Sequence edits to an antibody Fv against a ferredoxin subunit

The target was the ferredoxin subunit of a non-heme iron oxygenase from Alphaproteobacteria.

Target sequence: MSRTGHVELWITVATQSKLAPGQILGLRIGDRHIAIYNVDGEYFATNNVCTHAFALLHEGYLDGHVIECPLHGGCFDIRNGEGLGAPIIHDLKTYETRIVGDDIQIRLPSE

Starting Fv, with heavy chain (HC) and light chain (LC) each numbered sequentially: VH: EVQLVESGGGLVQPGGSLRLSCAASGFTFSNYGDHWVRQAPGKGLEWVAATGVGGGYITYADSVKGRFTISADTSKNTAYLQMNSLRAEDTAVYYCARLVPDESILRMYWGQGTLVTVSS VL: DIQMTQSPSSLSASVGDRVTITCRASQSILDFLAWYQQKPGKAPKLLIYSADRLESGVPSRFSGSRSGTDFTLTISSLQPEDFATYYCQQLLGGATFGQGTKVEIK

Structure prediction before any mutation:
């Protein structure tokens, strides 16, 4: 429901068949660049731009729930966006995910 | 309302040193990258160096590695370029720039430039 | 290092002409590409961000597009004030530029 004047919407980003386990999908929705991760059939979503070096996380290295930035090795936990030590000083924004039928969906503010 | 102001340019002999400063104001984002870009007379834009906030990421163009050092003082909202072992080919207008994410859109803001002339 | 290959290096056109300038990135950069206009003695002016988004205050005759790693700046009807050099810039990592395109009027 609305809070602070924004309506959050669920957006379909892919079908499950288009994002295999261990894969990362990078996509743009409006002005947002989002990475979608499949970890053993469970889906997560973060900002696709590494906060450290402005590299693309979907081109990084996924190991469990840890995404490593491809440029300078900064690591984040994709479940909560937490930066995992130096050189990271800014966490990633994350997005809620759900499955509706075959659709992978994420939750975004409307606008 | 955002502003970047370069200072420290001037005439210097080959082999000399010069330190450029870039004072930033009006920026509200806590995450950003400070960049230096140069343009030799009659030539195109050449990216020189970058540092992320807090100094956790520093990178240089091959043409300046080992001679130039980028740094920043976050408390003064100021970036620096220390230029050593200057050569005639380093003659250029030097722009500071700040790369800012806004909802993962990357956008660069520019200063007006400071001229560095390396000549005997 | 991501290299940007910009073409042409120069062109001549008449007022009212449609002008296109292209850049190709050496690897995927998604839409993290900006276009700038630069007039002599001035800092570059942002025209297009995110490959295809028009910067505020920029005339609508300017547009950008992307196909894979190929990017295009279009001026739909060239005006006298559009004489300038145009640059593309990728914004990942080292933020490198194309070589520039000088647009001259006949």
């Amino acid at each position: 429901m609305s809070r602070t004047g924004h309506v959050e919407l669920w957006i379909t980003v892919a079908t499950q068949s288009k994002l295999a386990p261990g894969q990362i999908l990078g996509l743009r929705i409006g002005d947002r660049h989002i990475a979608i991760y499949n970890v053993d059939g469970e889906y997560f979503a973060t900002n696709n731009v590494c906060t450290h070096a402005f590299a693309l996380l979907h081109e990084g290295y996924l190991d469990g729930h840890v995404i490593e930035c491809p440029l300078h090795g900064g690591c984040f936990d994709i479940r909560n966006g937490e930066g995992l030590g130096a050189p990271i000083i800014h966490d990633l924004k994350t997005y809620e995910t759900r499955i509706v039928g075959d659709d992978i969906q994420i939750r975004l503010p409307s606008e | 309302e955002v502003q970047l102001v370069e200072s420290g340019g001037g005439l210097v002999q080959p082999g000399g040193s010069l330190r450029l400063s870039c004072a930033a104001s009006g920026f509200t984002f806590s995450n950003y990258g400070d960049h230096w870009v140069r343009q030799a007379p009659g030539k195109g834009l050449e990216w020189v160096a970058a540092t992320g906030v807090g100094g956790g990421y520093i990178t240089y163009a091959d043409s300046v590695k080992g001679r130039f050092t980028i740094s920043a003082d976050t408390s003064k909202n100021t970036a620096y370029l220390q230029m050593n072992s200057l050569r005639a080919e380093d003659t250029a207008v030097y722009y500071c720039a700040r790369l800012v994410p806004d909802e993962s859109i990357l956008r660069m803001y520019w200063g007006q430039g400071t001229l560095v002339t390396v000549s005997s | 290092d991501i290299q940007m290959t910009q073409s042409p290096s120069s062109l001549s056109a008449s007022v009212g002409d449609r002008v296109t300038i292209t850049c190709r990135a050496s690897q995927s950069i998604l839409d993290f590409l900006a276009w700038y206009q630069q007039k002599p003695g001035k800092a570059p002016k942002l025209l297009i961000y995110s490959a295809d988004r028009l910067e505020s205050g920029v005339p609508s005759r300017f547009s950008g597009s992307r196909s894979g790693t190929d990017f295009t700046l279009t001026i739909s009807s060239l005006q006298p004030e559009d004489f300038a050099t145009y640059y593309c810039q990728q914004l990942l990592g080292g933020a490198t530029f194309g070589q520039g395109t000088k647009v001259e009027i006949k």

All structures and binding effects described here were computed, and none was measured.

Round 1. Incorporating S to N at HC position 30 was predicted to leave affinity about the same. This CDR-H1 residue kept its backbone hydrogen bond to target H90, a bond that needs no particular side chain. Asparagine added packing against H90 without evident benefit, and the starting design was retained.

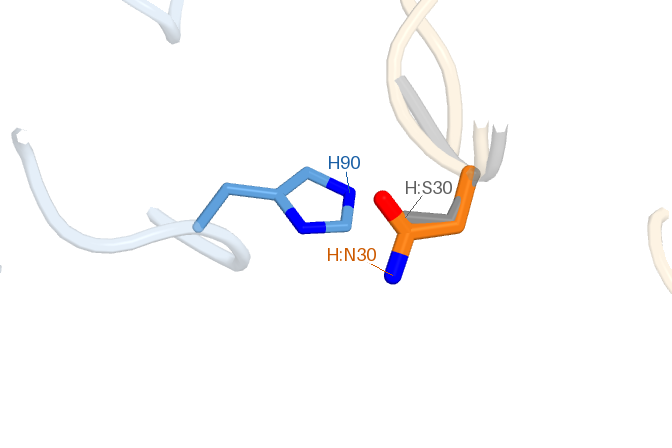
S to N at HC position 30 beside target H90, with the old side chain in gray, the new one in orange and the target in blue. Throughout, dashed lines are the polar contacts of just the one model drawn; the discussion ignores those that don't recur across predictions.

Round 2. Changing G to K at HC position 52 probably left the Fv binding less tightly, according to the prediction. The CDR-H2 glycine had made no steady contact with the target. The lysine variant could not be placed reliably, so no contacts explained the loss, and the edit was dropped.

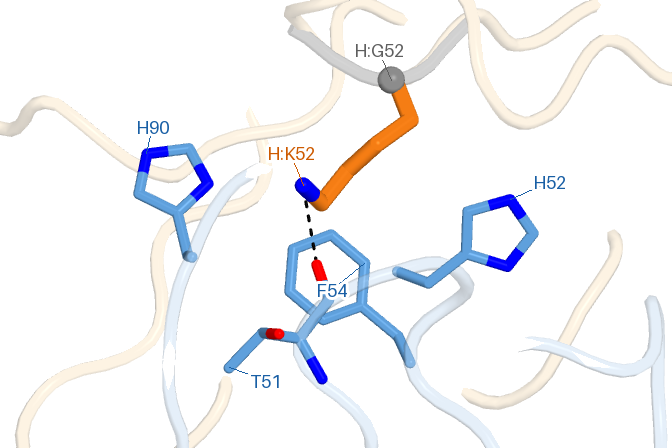
G to K at HC position 52, with target T51, H52, F54 and H90.

Round 3. The Fv was altered by S to H at HC position 30, R to G at LC position 53 and L to I at LC position 92. Its predicted grip was thereby loosened. HC S30 had bonded to target H90, and LC L92 had rested on target L56. LC R53, though near the like-charged target R28, had formed a salt bridge with target D31 and a hydrogen bond to the target G30 backbone. Glycine could supply neither, but with an uncertain binding mode no single edit could be blamed. None was kept.

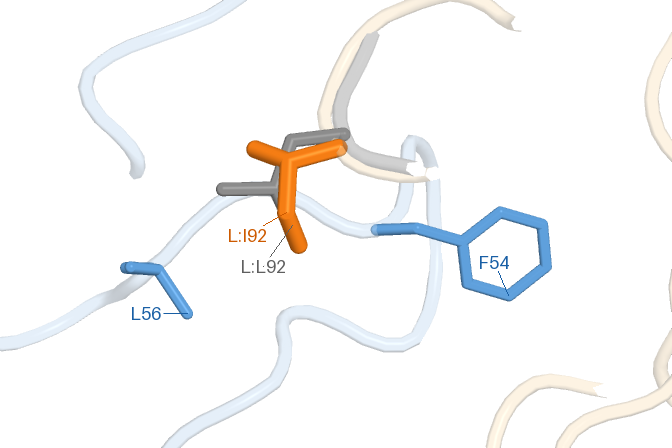
L to I at LC position 92, with target F54 and L56.

Round 4. As a result of Y to T at HC position 57, predicted affinity fell. The CDR-H2 tyrosine had lain against target H52, A53 and H72. A short, branched threonine may have fitted this surface poorly, although no dependable structure emerged to show it. Tyrosine was retained.

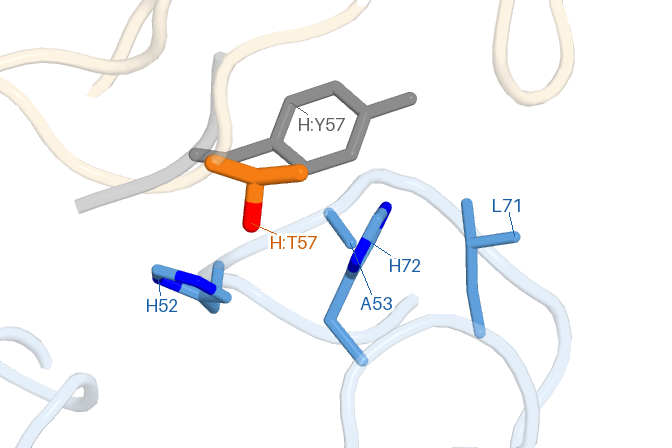
Y to T at HC position 57, with target H52, A53, L71 and H72.

Round 5. Introducing D to Q at LC position 31 decreased the computed affinity. The CDR-L1 aspartate had formed a salt bridge with target R28 and a hydrogen bond to target H33. The variant's placement was uncertain, but loss of the negative charge facing R28 was a plausible cause, and aspartate stayed.

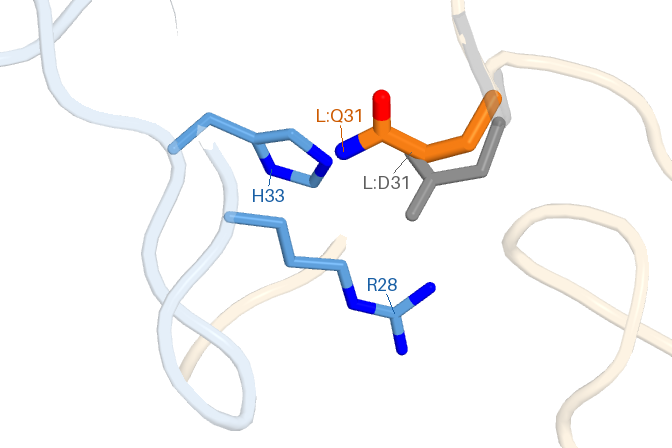
D to Q at LC position 31, with the variant laid onto the earlier design's pose beside target R28 and H33.

Round 6. Incorporating Y to W at HC position 57, L to R at HC position 106 and F to W at LC position 32 was predicted to reduce affinity. HC Y57 had covered the target H52 region, HC L106 had met target F54, and LC F32 had contacted target H33, V49 and L56. Larger rings or a charge beside F54 may have fitted badly, but the complex was too uncertain to tell. The set was discarded.

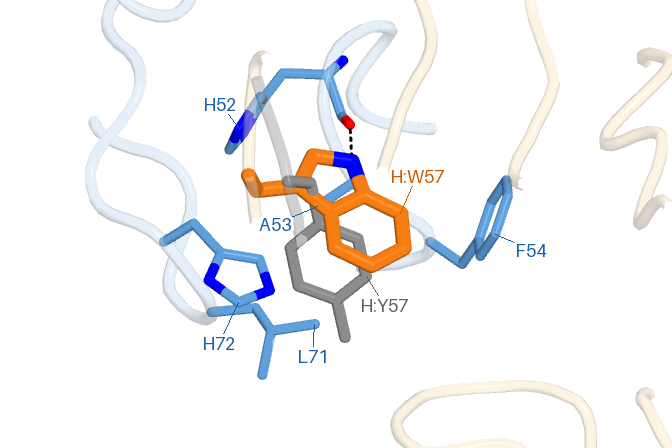
Y to W at HC position 57, with target H52, A53, F54, L71 and H72.

Round 7. Changing S to I at LC position 50 probably left the Fv binding about as tightly, as modelled. The backbone of this CDR-L2 residue bonded to target R28 in both versions. Isoleucine added packing against target R28, D31 and H33, polar residues that perhaps offered a hydrocarbon side chain little reward. Serine was kept.

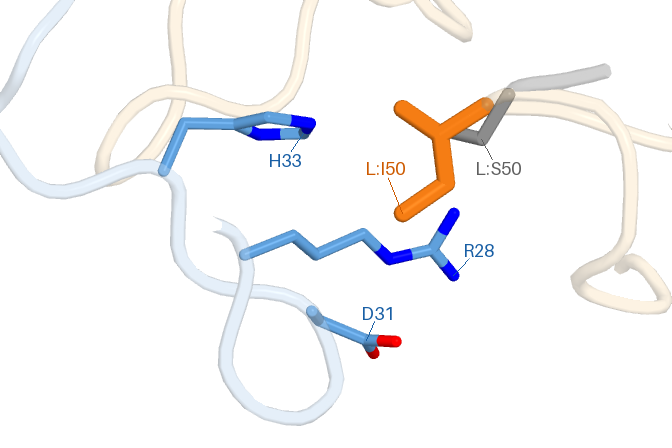
S to I at LC position 50, with target R28, D31 and H33.

Round 8. The Fv was altered by P to L at HC position 101. Its predicted grip was thereby greatly tightened. The CDR-H3 proline had contacted only target F54, whereas leucine also reached target V49 and T51. Elsewhere, LC G93 gained a hydrogen bond between its backbone and that of target F54. Fuller coverage of this largely nonpolar patch, perhaps helped by a less constrained loop, likely explained the gain. This became the best design so far.

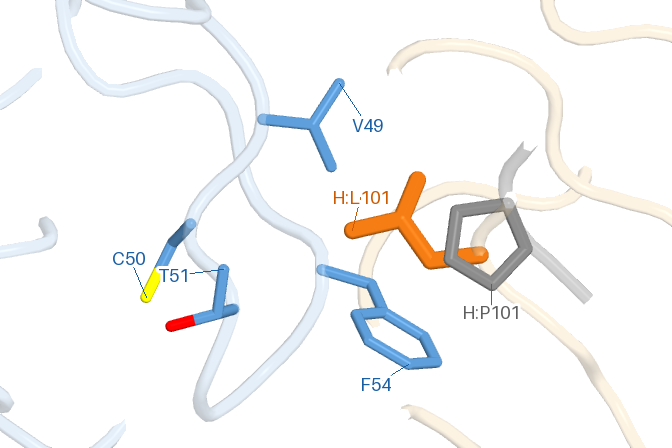
P to L at HC position 101, with target V49, C50, T51 and F54.

Round 9. As a result of S to T at HC position 104, L to H at HC position 106 and G to F at LC position 93, predicted affinity fell sharply. HC T104 lay against target D31 and R32 and lacked serine's hydrogen bond to the target H33 backbone. HC H106 left target F54 and only grazed V49. LC F93 met target L71 but lost the backbone bond to F54. Despite some new packing elsewhere, HC N31 also parted from target F54, and HC L101 from target T51. The edits together appeared to disturb the hold around F54 and were dropped.

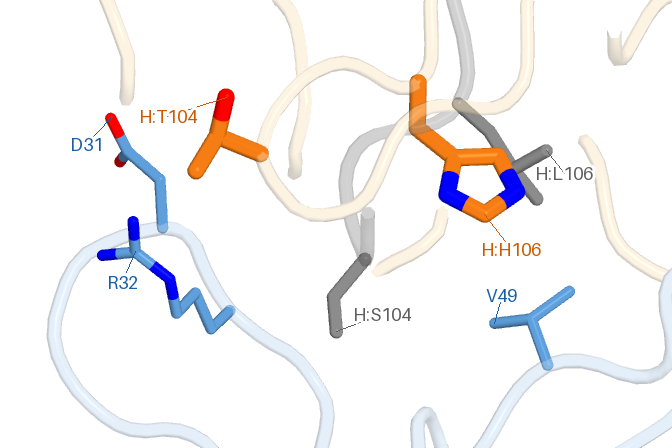
S to T at HC position 104 and L to H at HC position 106, with the old binder laid onto the new pose beside target D31, R32 and V49.

Round 10. Introducing E to D at HC position 103 increased the computed affinity. The CDR-H3 glutamate had formed salt bridges with target R32 and K93. Aspartate kept the R32 bridge and, in this model, traded the other for a hydrogen bond to target N47. The shorter acid may have fitted this polar site better while preserving the charge, and it was carried forward.

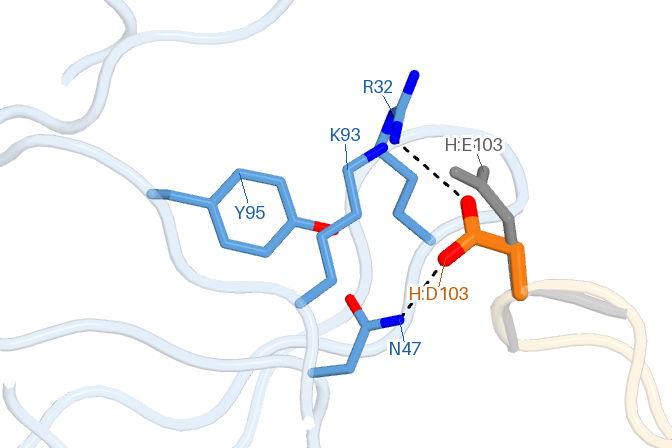
E to D at HC position 103, with target R32, N47, K93 and Y95.

Round 11. Incorporating G to I at HC position 33, G to K at HC position 52 and L to E at LC position 30 was predicted to boost affinity. HC I33 pressed against target F54, which glycine had only brushed. HC K52 lay along target H52 and F54 and bonded to the T51 backbone, although HC G56 lost its bond to target H52. LC E30 kept leucine's contact with target L56 and exchanged H33 for H58, but approached the like-charged E59. Tighter enclosure of F54 may have helped, though no edit was isolated. Lysine had fared worse alone in round 2, so either its surroundings mattered or the other edits outweighed it. All three were carried forward.

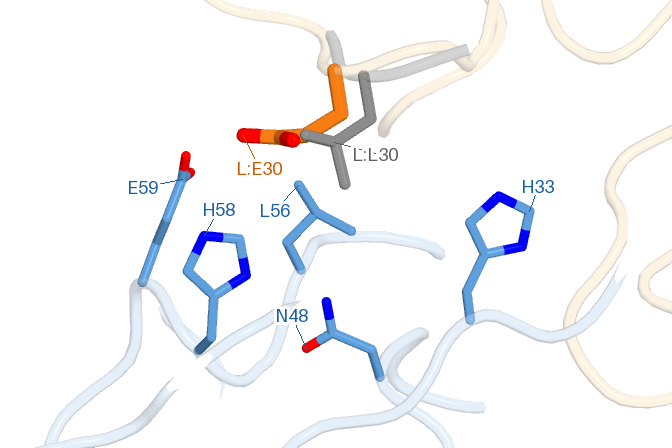
L to E at LC position 30, with target H33, N48, L56, H58 and E59.

Round 12. Changing L to M at HC position 99, L to I at HC position 106 and R to T at LC position 53 probably left modelled binding about as tight as in the best design so far. Both HC replacements remained hydrophobic and stayed against target F54. LC T53 gave up arginine's bonds to target G30 and D31 but also removed a positive charge near target R28, effects that may have cancelled. The edits were not adopted.

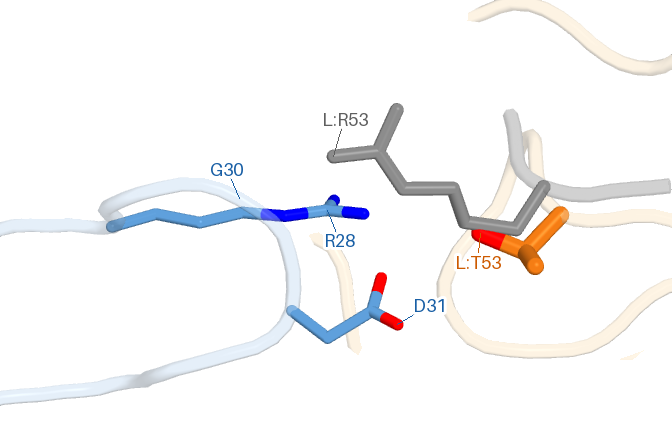
R to T at LC position 53, with target R28, G30 and D31.

Round 13. The Fv was altered by Y to N at HC position 57. Its predicted grip stayed much as it was. Asparagine preserved packing against target H52 and H72 and added a hydrogen bond to H72, which perhaps compensated for the missing ring. Threonine had done worse here, though in an earlier design. Tyrosine again stayed.

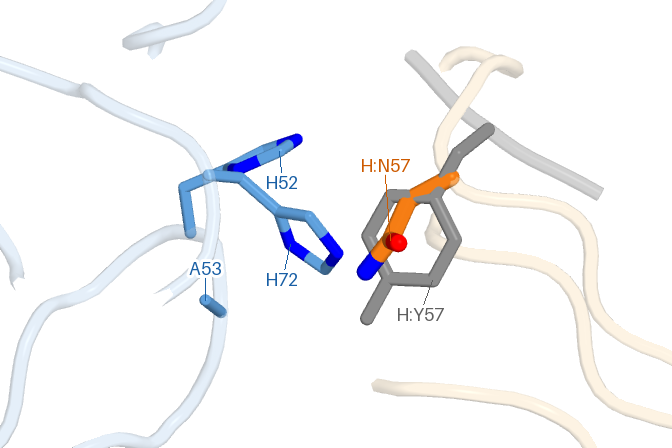
Y to N at HC position 57, with target H52, A53 and H72.

Round 14. As a result of S to R at HC position 104, predicted affinity declined. The CDR-H3 serine had nestled against target H33 and N47, hydrogen bonding to H33 through both its backbone and its side chain. Arginine lost these bonds and lay against target D31 and R32. Its bulk and repulsion from R32 were likely causes, and it was rejected.

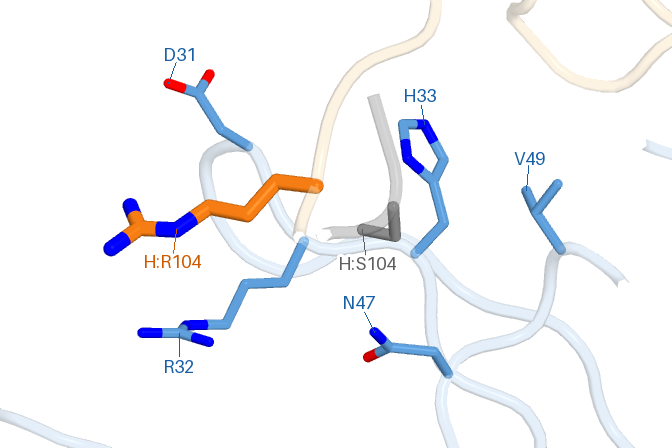
S to R at HC position 104, with target D31, R32, H33, N47 and V49.

Round 15. Introducing S to G at HC position 104, D to A at LC position 31 and R to T at LC position 53 decreased the computed affinity. HC G104 lost the bonds to target H33 and scarcely reached the surface. LC A31 still touched target R28 but formed neither the salt bridge to it nor the hydrogen bond to target H33. LC T53 bonded to target R28 in place of G30 and D31. Rounds 5, 12 and 14 suggested that the first two edits were the costlier ones. None was kept.

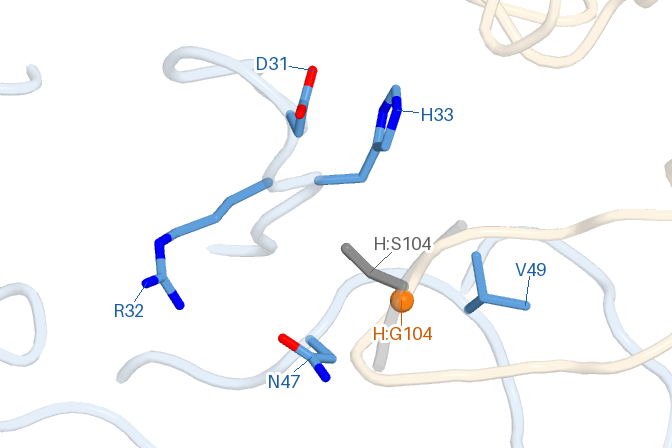
S to G at HC position 104, with target D31, R32, H33, N47 and V49.

The best design overall came from round 11 and carried HC I33, K52, L101 and D103 together with LC E30. It was predicted to bind far better than the starting Fv. Its interface was modelled with confidence and showed HC D103 bridging target K93 as well as R32.

Final Fv: VH: EVQLVESGGGLVQPGGSLRLSCAASGFTFSNYIDHWVRQAPGKGLEWVAATKVGGGYITYADSVKGRFTISADTSKNTAYLQMNSLRAEDTAVYYCARLVLDDSILRMYWGQGTLVTVSS VL: DIQMTQSPSSLSASVGDRVTITCRASQSIEDFLAWYQQKPGKAPKLLIYSADRLESGVPSRFSGSRSGTDFTLTISSLQPEDFATYYCQQLLGGATFGQGTKVEIK

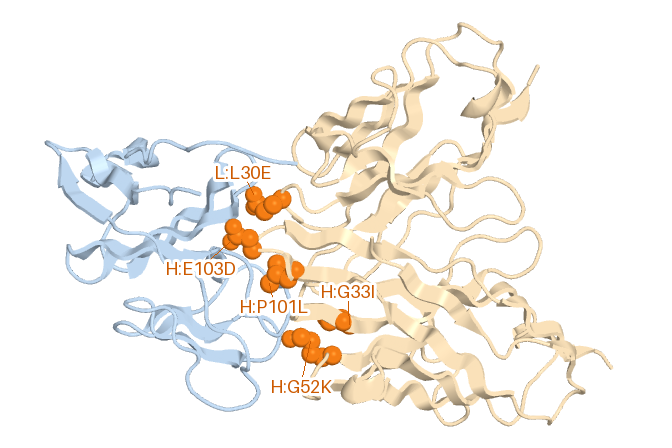
The whole final complex, with the target in pale blue, the binder in pale orange and side chains that differ from the start as orange spheres.

The predictions favored a hydrophobic enclosure for target F54, built from HC I33, L99, L101 and L106 and flanked by HC N31 and K52. Leucine at HC position 101, extending to target V49 and T51, gave the clearest single gain. They also favored acids facing the target's basic residues, with aspartate at HC position 103 for R32 and K93 and at LC position 31 for R28. Target H33 was best served by a small hydrogen-bonding serine at HC position 104. HC position 57 accepted tyrosine or asparagine against target H52 and H72, while extra packing at HC position 30 or LC position 50 brought no clear benefit. The predictions disfavored threonine at HC position 57, neutral residues at LC position 31, the tested replacements for HC S104, and combinations that put a polar side chain at HC position 106 or a bulky one in place of LC G93.